Mutating a minibinder against a PTS EIIA protein

The target is a PTS EIIA type-2 domain-containing protein from Alphaproteobacteria, or possibly one domain of it.

Target sequence: MKLNEFISLSSIHLNVEADSVKNIFKKISILFSKRDQEKASNILAKLNERERLGSTGVGNGVAIPHTKIIGLKKTQVIFVKLNNAVDFSSADKKKVDLIFSILAPENSQSEHLLILSSISNFLRNKVRIKELREAKDPEKILAIFSNT

Starting binder: MKRKELYKIAKRKLREYKKDLAEGLESKEIIKAFEDLIKSIEEDFNNSSSGFISFKIASWIVEDDI

Modelled complex:
């Protein structure tokens, strides 16, 4: 499965300013909620709850913050590129500038496996990661996701 | 969890998915996705490049961390 099958142009966010994981999660929650404050607060609480169990930094400057949301009908994925890398407590001790964040329904059986496997395969290609870091517009990011 | 232990558990889950496929309870896309993940863990054992990411994601799937 190619990443553009589950990450749309409107879900690609570049030039994001953040100085902490807390600030990142606040911004991500607003993006997922389409600026609905009540929905944003619930998403933020769930992302923080999941992160307290262990860092979602997966290495090489990438994090995959994820949680289940009660009442969600479809899995949602956003891509965020930070202007400056942030300490995410990743095991390789590298700061994070590339974020794939996932909200899943409570009963998202095999779909989350498909999405995570697709992201994992994409991230194995170091050329693609370099291209993501060099890209300056969302259309270029989407084109990179279409060539996985 | 050690890489060898994770690999054993992942292979067991793959067998369960293949049974579900044979019974019409799962899709070929899911089987392929999980096979690719297991293969990336194997390659990382041998090449030690981006295996950290594949291992981390596989551990989340195995532990139902999603």
């Amino acid at each position: 499965m190619k990443l553009n099958e589950f990450i749309s142009l409107s879900s690609i966010h570049l030039n994001v300013e953040a100085d902490s994981v807390k600030n990142i999660f606040k911004k991500i929650s607003i993006l997922f909620s389409k600026r609905d404050q009540e929905k944003a607060s619930n998403i933020l609480a769930k992302l923080n709850e999941r992160e307290r169990l262990g860092s979602t930094g997966v290495g090489n400057g990438v994090a995959i913050p994820h949680t289940k949301i009660i009442g969600l009908k479809k899995t949602q994925v956003i891509f965020v590129k930070l202007n400056n890398a942030v300490d995410f407590s990743s095991a390789d001790k590298k700061k994070v500038d590339l974020i794939f964040s996932i909200l899943a329904p409570e009963n998202s059986q095999s779909e989350h496996l498909l999405i995570l496997s697709s992201i994992s395969n994409f991230l194995r290609n170091k050329v693609r990661i370099k291209e993501l870091r060099e890209a300056k517009d969302p259309e270029k990011i989407l084109a990179i996701f279409s060539n996985t | 969890m050690k890489r060898k232990e994770l690999y054993k558990i992942a292979k067991r889950k793959l067998r369960e998915y293949k049974k579900d496929l044979a019974e019409g309870l799962e899709s070929k896309e899911i089987i392929k996705a999980f096979e690719d993940l297991i293969k990336s863990i194997e390659e990382d054992f041998n090449n030690s490049s981006s295996g950290f990411i594949s291992f981390k994601i596989a551990s989340w799937i195995v532990e139902d961390d999603i």

All structures and effects on binding described here come from computation, and none is measured.

Trial 1. What does Ile30→Thr + Phe52→Leu do to the starting binder, our first reference?

Prediction: The ranking holds level, and the reference stays. In helix 2, Ile30 lies against target Ser110 and Leu114, whereas threonine only grazes the surface. In helix 3, Leu52 trades phenylalanine's contacts with target Val58, Gly59 and Ala91 for Asp92. Neither larger side chain seems essential.

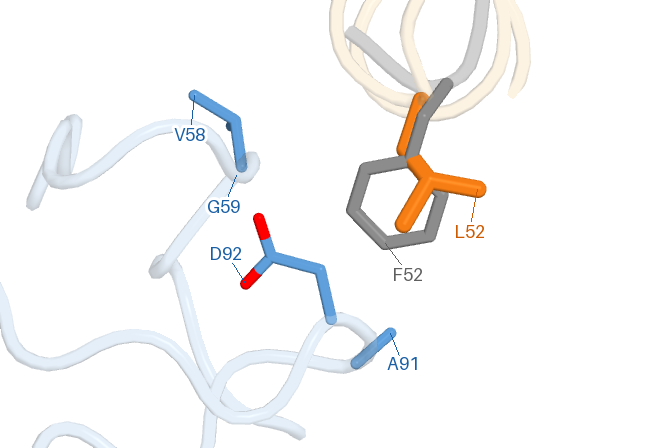
Phe52→Leu beside target Val58, Gly59, Ala91 and Asp92, with the old side chain gray, the new one orange and the target's residues blue. The close-ups each come from a single predicted structure, whose polar contacts are dashed; the discussion ignores those that don't recur across predictions.

Trial 2. How does Glu29→Trp + Ile61→Tyr compare?

Prediction: It ranks lower and is dropped. Glu29 only brushes target Leu114, but Ile61 in helix 3 rests on target Leu113 and Leu116. The variant cannot be placed reliably, so crowding of that hydrophobic patch by the new rings is only a guess.

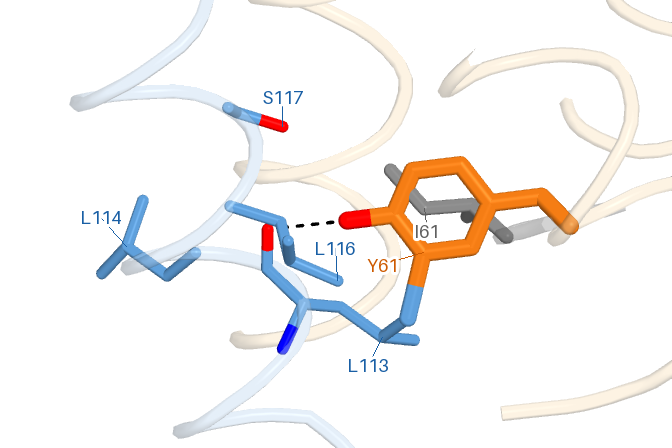
Ile61→Tyr with target Leu113, Leu114, Leu116 and Ser117.

Trial 3. What follows from Glu26→Asn + Ile66→Gln?

Prediction: Predicted affinity is essentially unchanged, so the reference stands. Glu26, in a loop, hydrogen-bonds to target Ser110, and the terminal Ile66 touches target His66, Lys68, His112 and Leu116. Neither replacement holds a lasting contact, which suggests these interactions contribute little.

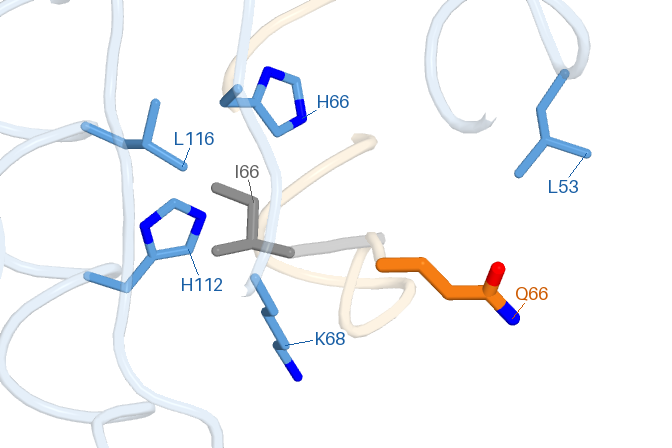
Ile66→Gln near target His66, Lys68, His112 and Leu116.

Trial 4. Where does Asp44→Glu + Ile53→Val rank?

Prediction: About level with the reference, which is kept. Lengthening Asp44 in helix 2 loses its salt bridge to target Arg124, perhaps tolerable because binder Glu43 also pairs with that arginine. Val53 in helix 3 preserves isoleucine's packing on target Val58 and Leu123 and adds Gly59.

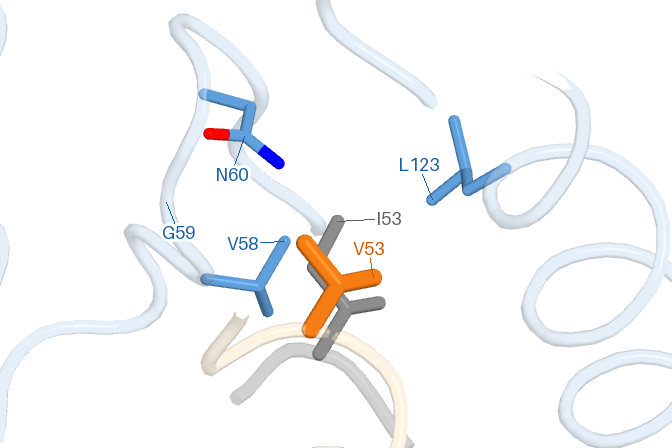
Ile53→Val with target Val58, Gly59, Asn60 and Leu123.

Trial 5. What is the effect of Ser49→Asp + Trp60→Ser?

Prediction: The modelled interaction gets much weaker, and the pair is discarded. Ser49, in a loop, hardly reaches target Lys126, while Trp60 in helix 3 covers target Thr56, Val58, Ile64 and His66. No dependable pose emerges, but a small serine plausibly leaves that surface bare.

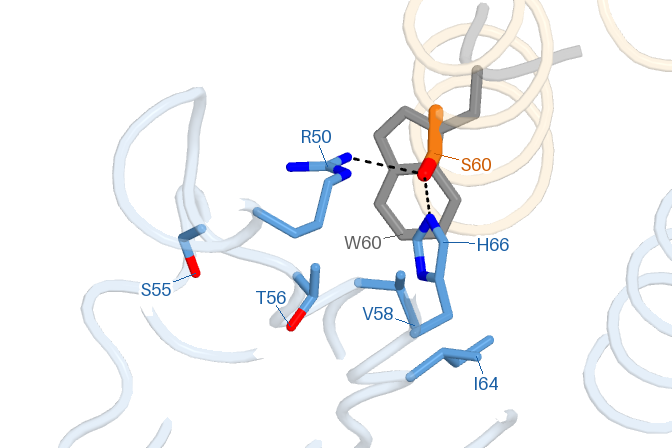
Trp60→Ser among target Thr56, Val58, Ile64 and His66.

Trial 6. How does Glu26→Ile + Ser54→Ala fare?

Prediction: It ranks far higher and becomes the reference. Ile26 gives up the hydrogen bond to target Ser110, and Ala54 in helix 3 gives up one to target Ser120. Meanwhile, binder Glu29, Ile30 and Ser50 gain packing on target Leu114, Leu113 and Arg124, respectively. Shedding polar groups that are costly to strip of water may let the helices settle better, though neither mutation is tested alone.

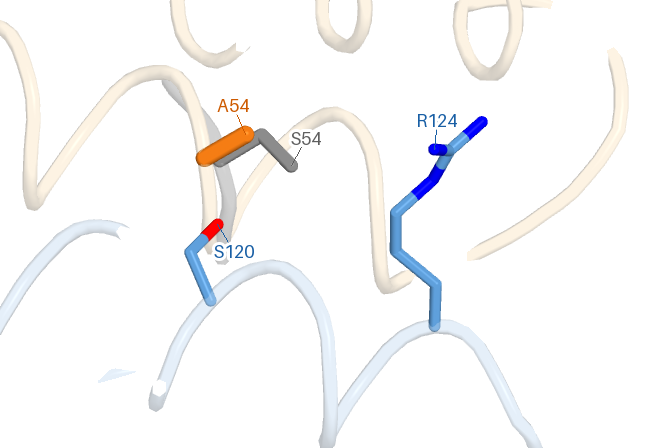
Ser54→Ala beside target Ser120 and Arg124.

Trial 7. What happens with Ile30→Ser + Ser48→Gly + Trp60→Met?

Prediction: Predicted affinity increases, and all three are carried forward. Ser30 exchanges packing on target Leu113 and Leu114 for hydrogen bonds to the side chain and backbone of target Ser110, which binder Ser27 now bonds to as well. Flexible Met60 retains target Thr56 and His66 from tryptophan's wider footprint. Loop position 48 makes no steady contact either way. The new polar network may outweigh the lost packing and the broken salt bridge between binder Asp65 and target Arg50.

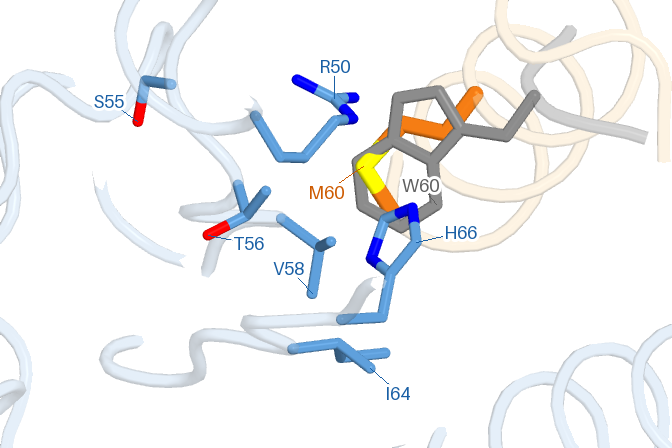
Trp60→Met among target Thr56, Val58, Ile64 and His66.

Trial 8. What does Ile26→Gln + Gly51→Val bring?

Prediction: No real shift in rank, and no new reference. Gln26 keeps isoleucine's contact with target Ser110 but loses Gln109. Val51, early in helix 3, reaches target Gly59 where glycine had no stable contact. Position 26 apparently need not be hydrophobic.

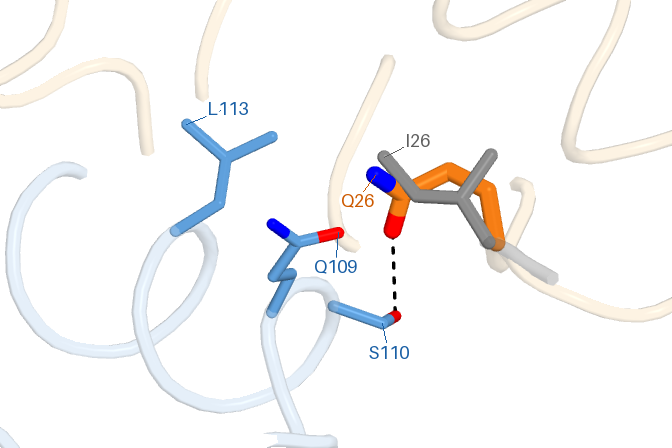
Ile26→Gln near target Gln109, Ser110 and Leu113.

Trial 9. How does Phe52→His + Ile53→Val affect the complex?

Prediction: The pair is predicted to strengthen binding and joins the reference. Phe52 by now only skims target Val58, whereas histidine hydrogen-bonds to target Asn60 and Asp92. Val53 keeps target Val58, Gly59 and Leu123 and adds Asn60, which also gains a hydrogen bond from binder Ser50. Valine was part of a neutral pair in trial 4, so matching a polar ring to this polar loop surface is the likelier cause.

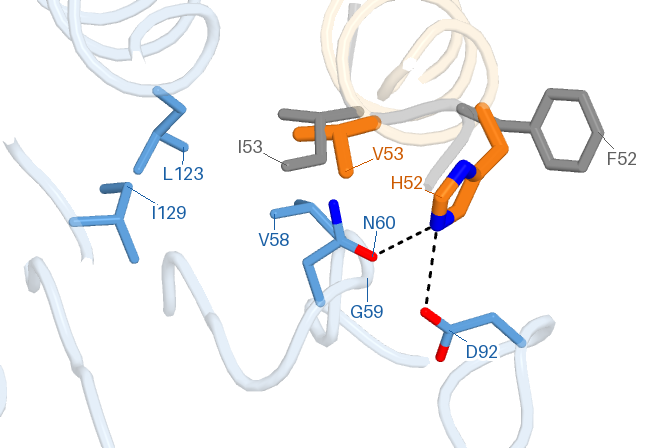
Ile53→Val and Phe52→His with target Val58, Gly59, Asn60, Asp92 and Leu123.

Trial 10. What comes of Ala33→Gly + Met60→Phe?

Prediction: Predicted affinity decreases, so the reference remains. Ala33 lightly touches target Leu114 and Ser117, and glycine only Ser117. Phe60 meets the same target residues as methionine, now Thr56, Val58 and His66, so its contacts explain little. Glycine may loosen helix 2, where binder Leu37 loses its packing on target Ser117.

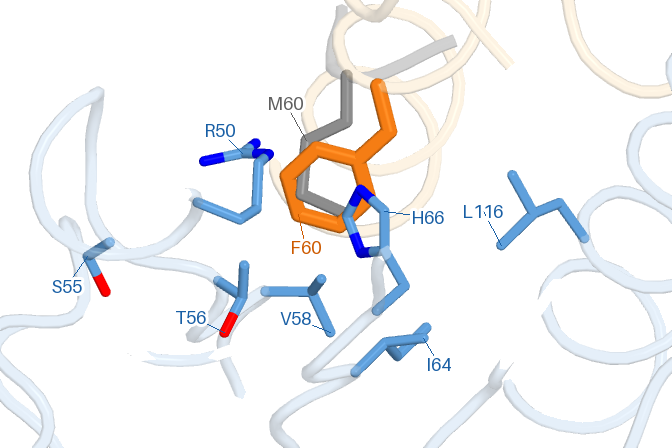
Met60→Phe with target Thr56, Val58 and His66.

Trial 11. Where does Ser40→Ala + Asp64→Leu land?

Prediction: This variant ranks lower and is set aside. Ala40 in helix 2 sits against target Arg124 just as serine does. Asp64, late in helix 3, forms a salt bridge with target Arg50 and a hydrogen bond with target His66. Leucine still touches Arg50 but can make neither bond, the probable source of the loss.

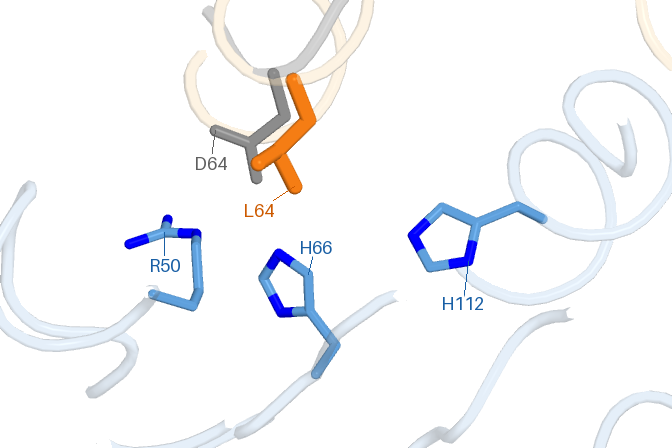
Asp64→Leu near target Arg50, His66 and His112.

Trial 12. And Met60→Phe + Asp64→Leu together?

Prediction: A large fall in predicted affinity leaves the reference in place. Phe60 again keeps methionine's partners. Leu64 abandons target Arg50 for His66, Lys68 and His112, and binder His52 loses its bond to target Asn60. Binder Glu63 picks up a salt bridge to Arg50, apparently without compensating. The two mutations may jointly unsettle helix 3.

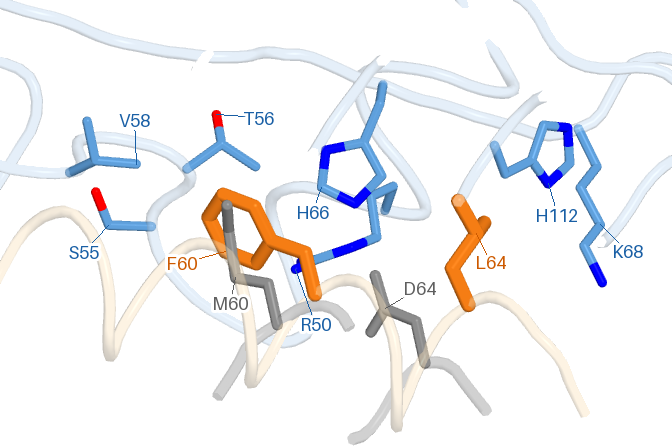
Met60→Phe and Asp64→Leu with target Arg50, Thr56, Val58, His66, Lys68 and His112.

Trial 13. What results from Tyr17→Ser + Leu37→Asp + Lys56→Leu?

Prediction: The modelled interaction weakens sharply, and none is kept. In the reference, Tyr17 of helix 1 contacts target Leu113, Leu37 contacts target Ser117, and Lys56 lies along target Val58 while bonding to the backbone of target Ser55. The variant's placement is uncertain. A charge at Leu37 could disturb both fold and interface, but the three effects cannot be separated.

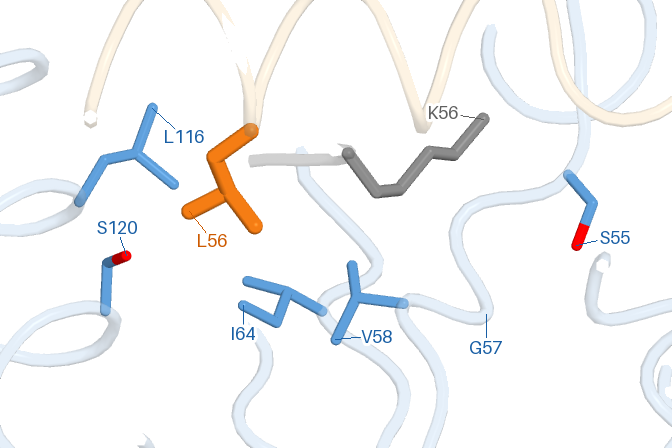
Lys56→Leu near target Ser55, Gly57 and Val58.

Trial 14. How does His52→Gln + Met60→Thr perform?

Prediction: It is predicted to weaken binding and is not adopted. Gln52, although polar, does not reproduce histidine's hydrogen bonds to target Asn60 and Asp92. Short Thr60 merely grazes target Arg50 and His66, giving up methionine's packing. Both sites seem to need the right shape and reach.

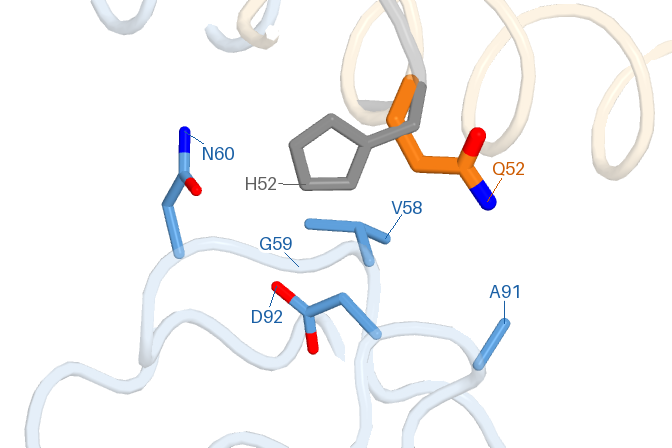
His52→Gln with target Val58, Asn60, Ala91 and Asp92.

Trial 15. What about Phe34→Leu + Asp44→Glu?

Prediction: The design ranks far lower, so the reference holds. Leu34 in helix 2 scarcely reaches target Leu113, on which phenylalanine rests, and Glu44 loses the salt bridge to target Arg124. Binder Ser27 and Ser30 also lose hydrogen bonds to target Ser110. Since Asp44→Glu was tolerated in trial 4, the missing ring is the stronger suspect, although the background differs.

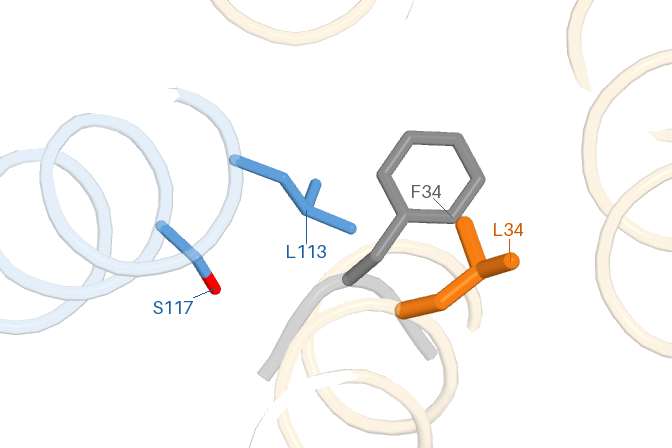
Phe34→Leu beside target Leu113 and Ser117.

Trial 16. What does Ser27→Gly + Ala33→Gly + Asp64→Leu do?

Prediction: Predicted affinity decreases greatly, and the variant is rejected. With no trustworthy pose, only the old contacts offer clues. The mutations remove the Ser27 hydroxyl that bonds to target Ser110, the Ala33 methyl near target Leu114, and the Asp64 charge facing target Arg50. Two glycines may also make the binder floppier.

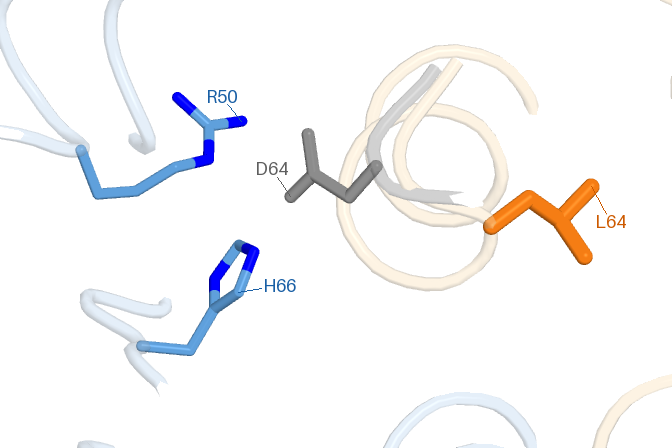
Asp64→Leu, with the variant laid onto the reference's pose, near target Arg50 and His66.

The best design comes from trial 9 and ranks far above the start, with a confidently modelled interface. It carries Glu26→Ile + Ile30→Ser + Ser48→Gly + Phe52→His + Ile53→Val + Ser54→Ala + Trp60→Met.

Final binder: MKRKELYKIAKRKLREYKKDLAEGLISKESIKAFEDLIKSIEEDFNNGSSGHVAFKIASMIVEDDI

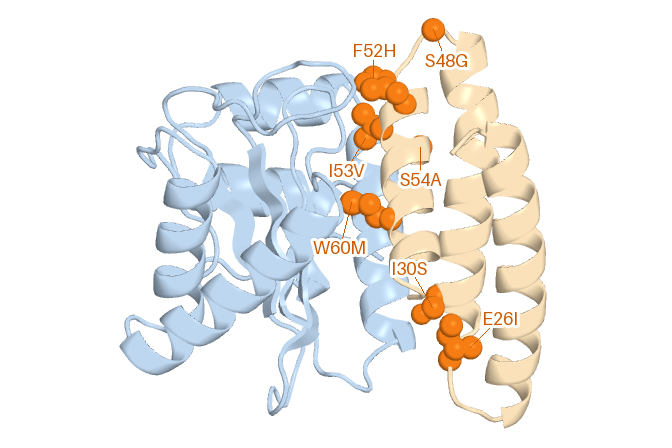
The final complex, with the target pale blue, the binder pale orange and the side chains that differ from the start as orange spheres.

The predictions favor a hydrophobic center, with binder Tyr17, Phe34, Ile57 and Ile61 covering target Leu113 and Leu116, and Leu37 against target Ser117. They also favor a small aliphatic residue at binder position 53 on target Val58 and Leu123, alanine at 54, and a long, flexible methionine at 60 against target Thr56, Val58 and His66.

Around that center, they favor well-placed polar partners: binder Ser27 and Ser30 for target Ser110, His52 for target Asn60 and Asp92, and Asp64 for target Arg50 and His66. Binder Glu43 and Asp44 pair with target Arg124, though the second bridge may be dispensable.

Because every trial combines mutations, the warnings are inferences. The predictions argue against short polar residues or phenylalanine at binder position 60, a bulky ring at 61, shrinking 17 or 34, a charge at 37, glycine at 33, and losing the acid at 64.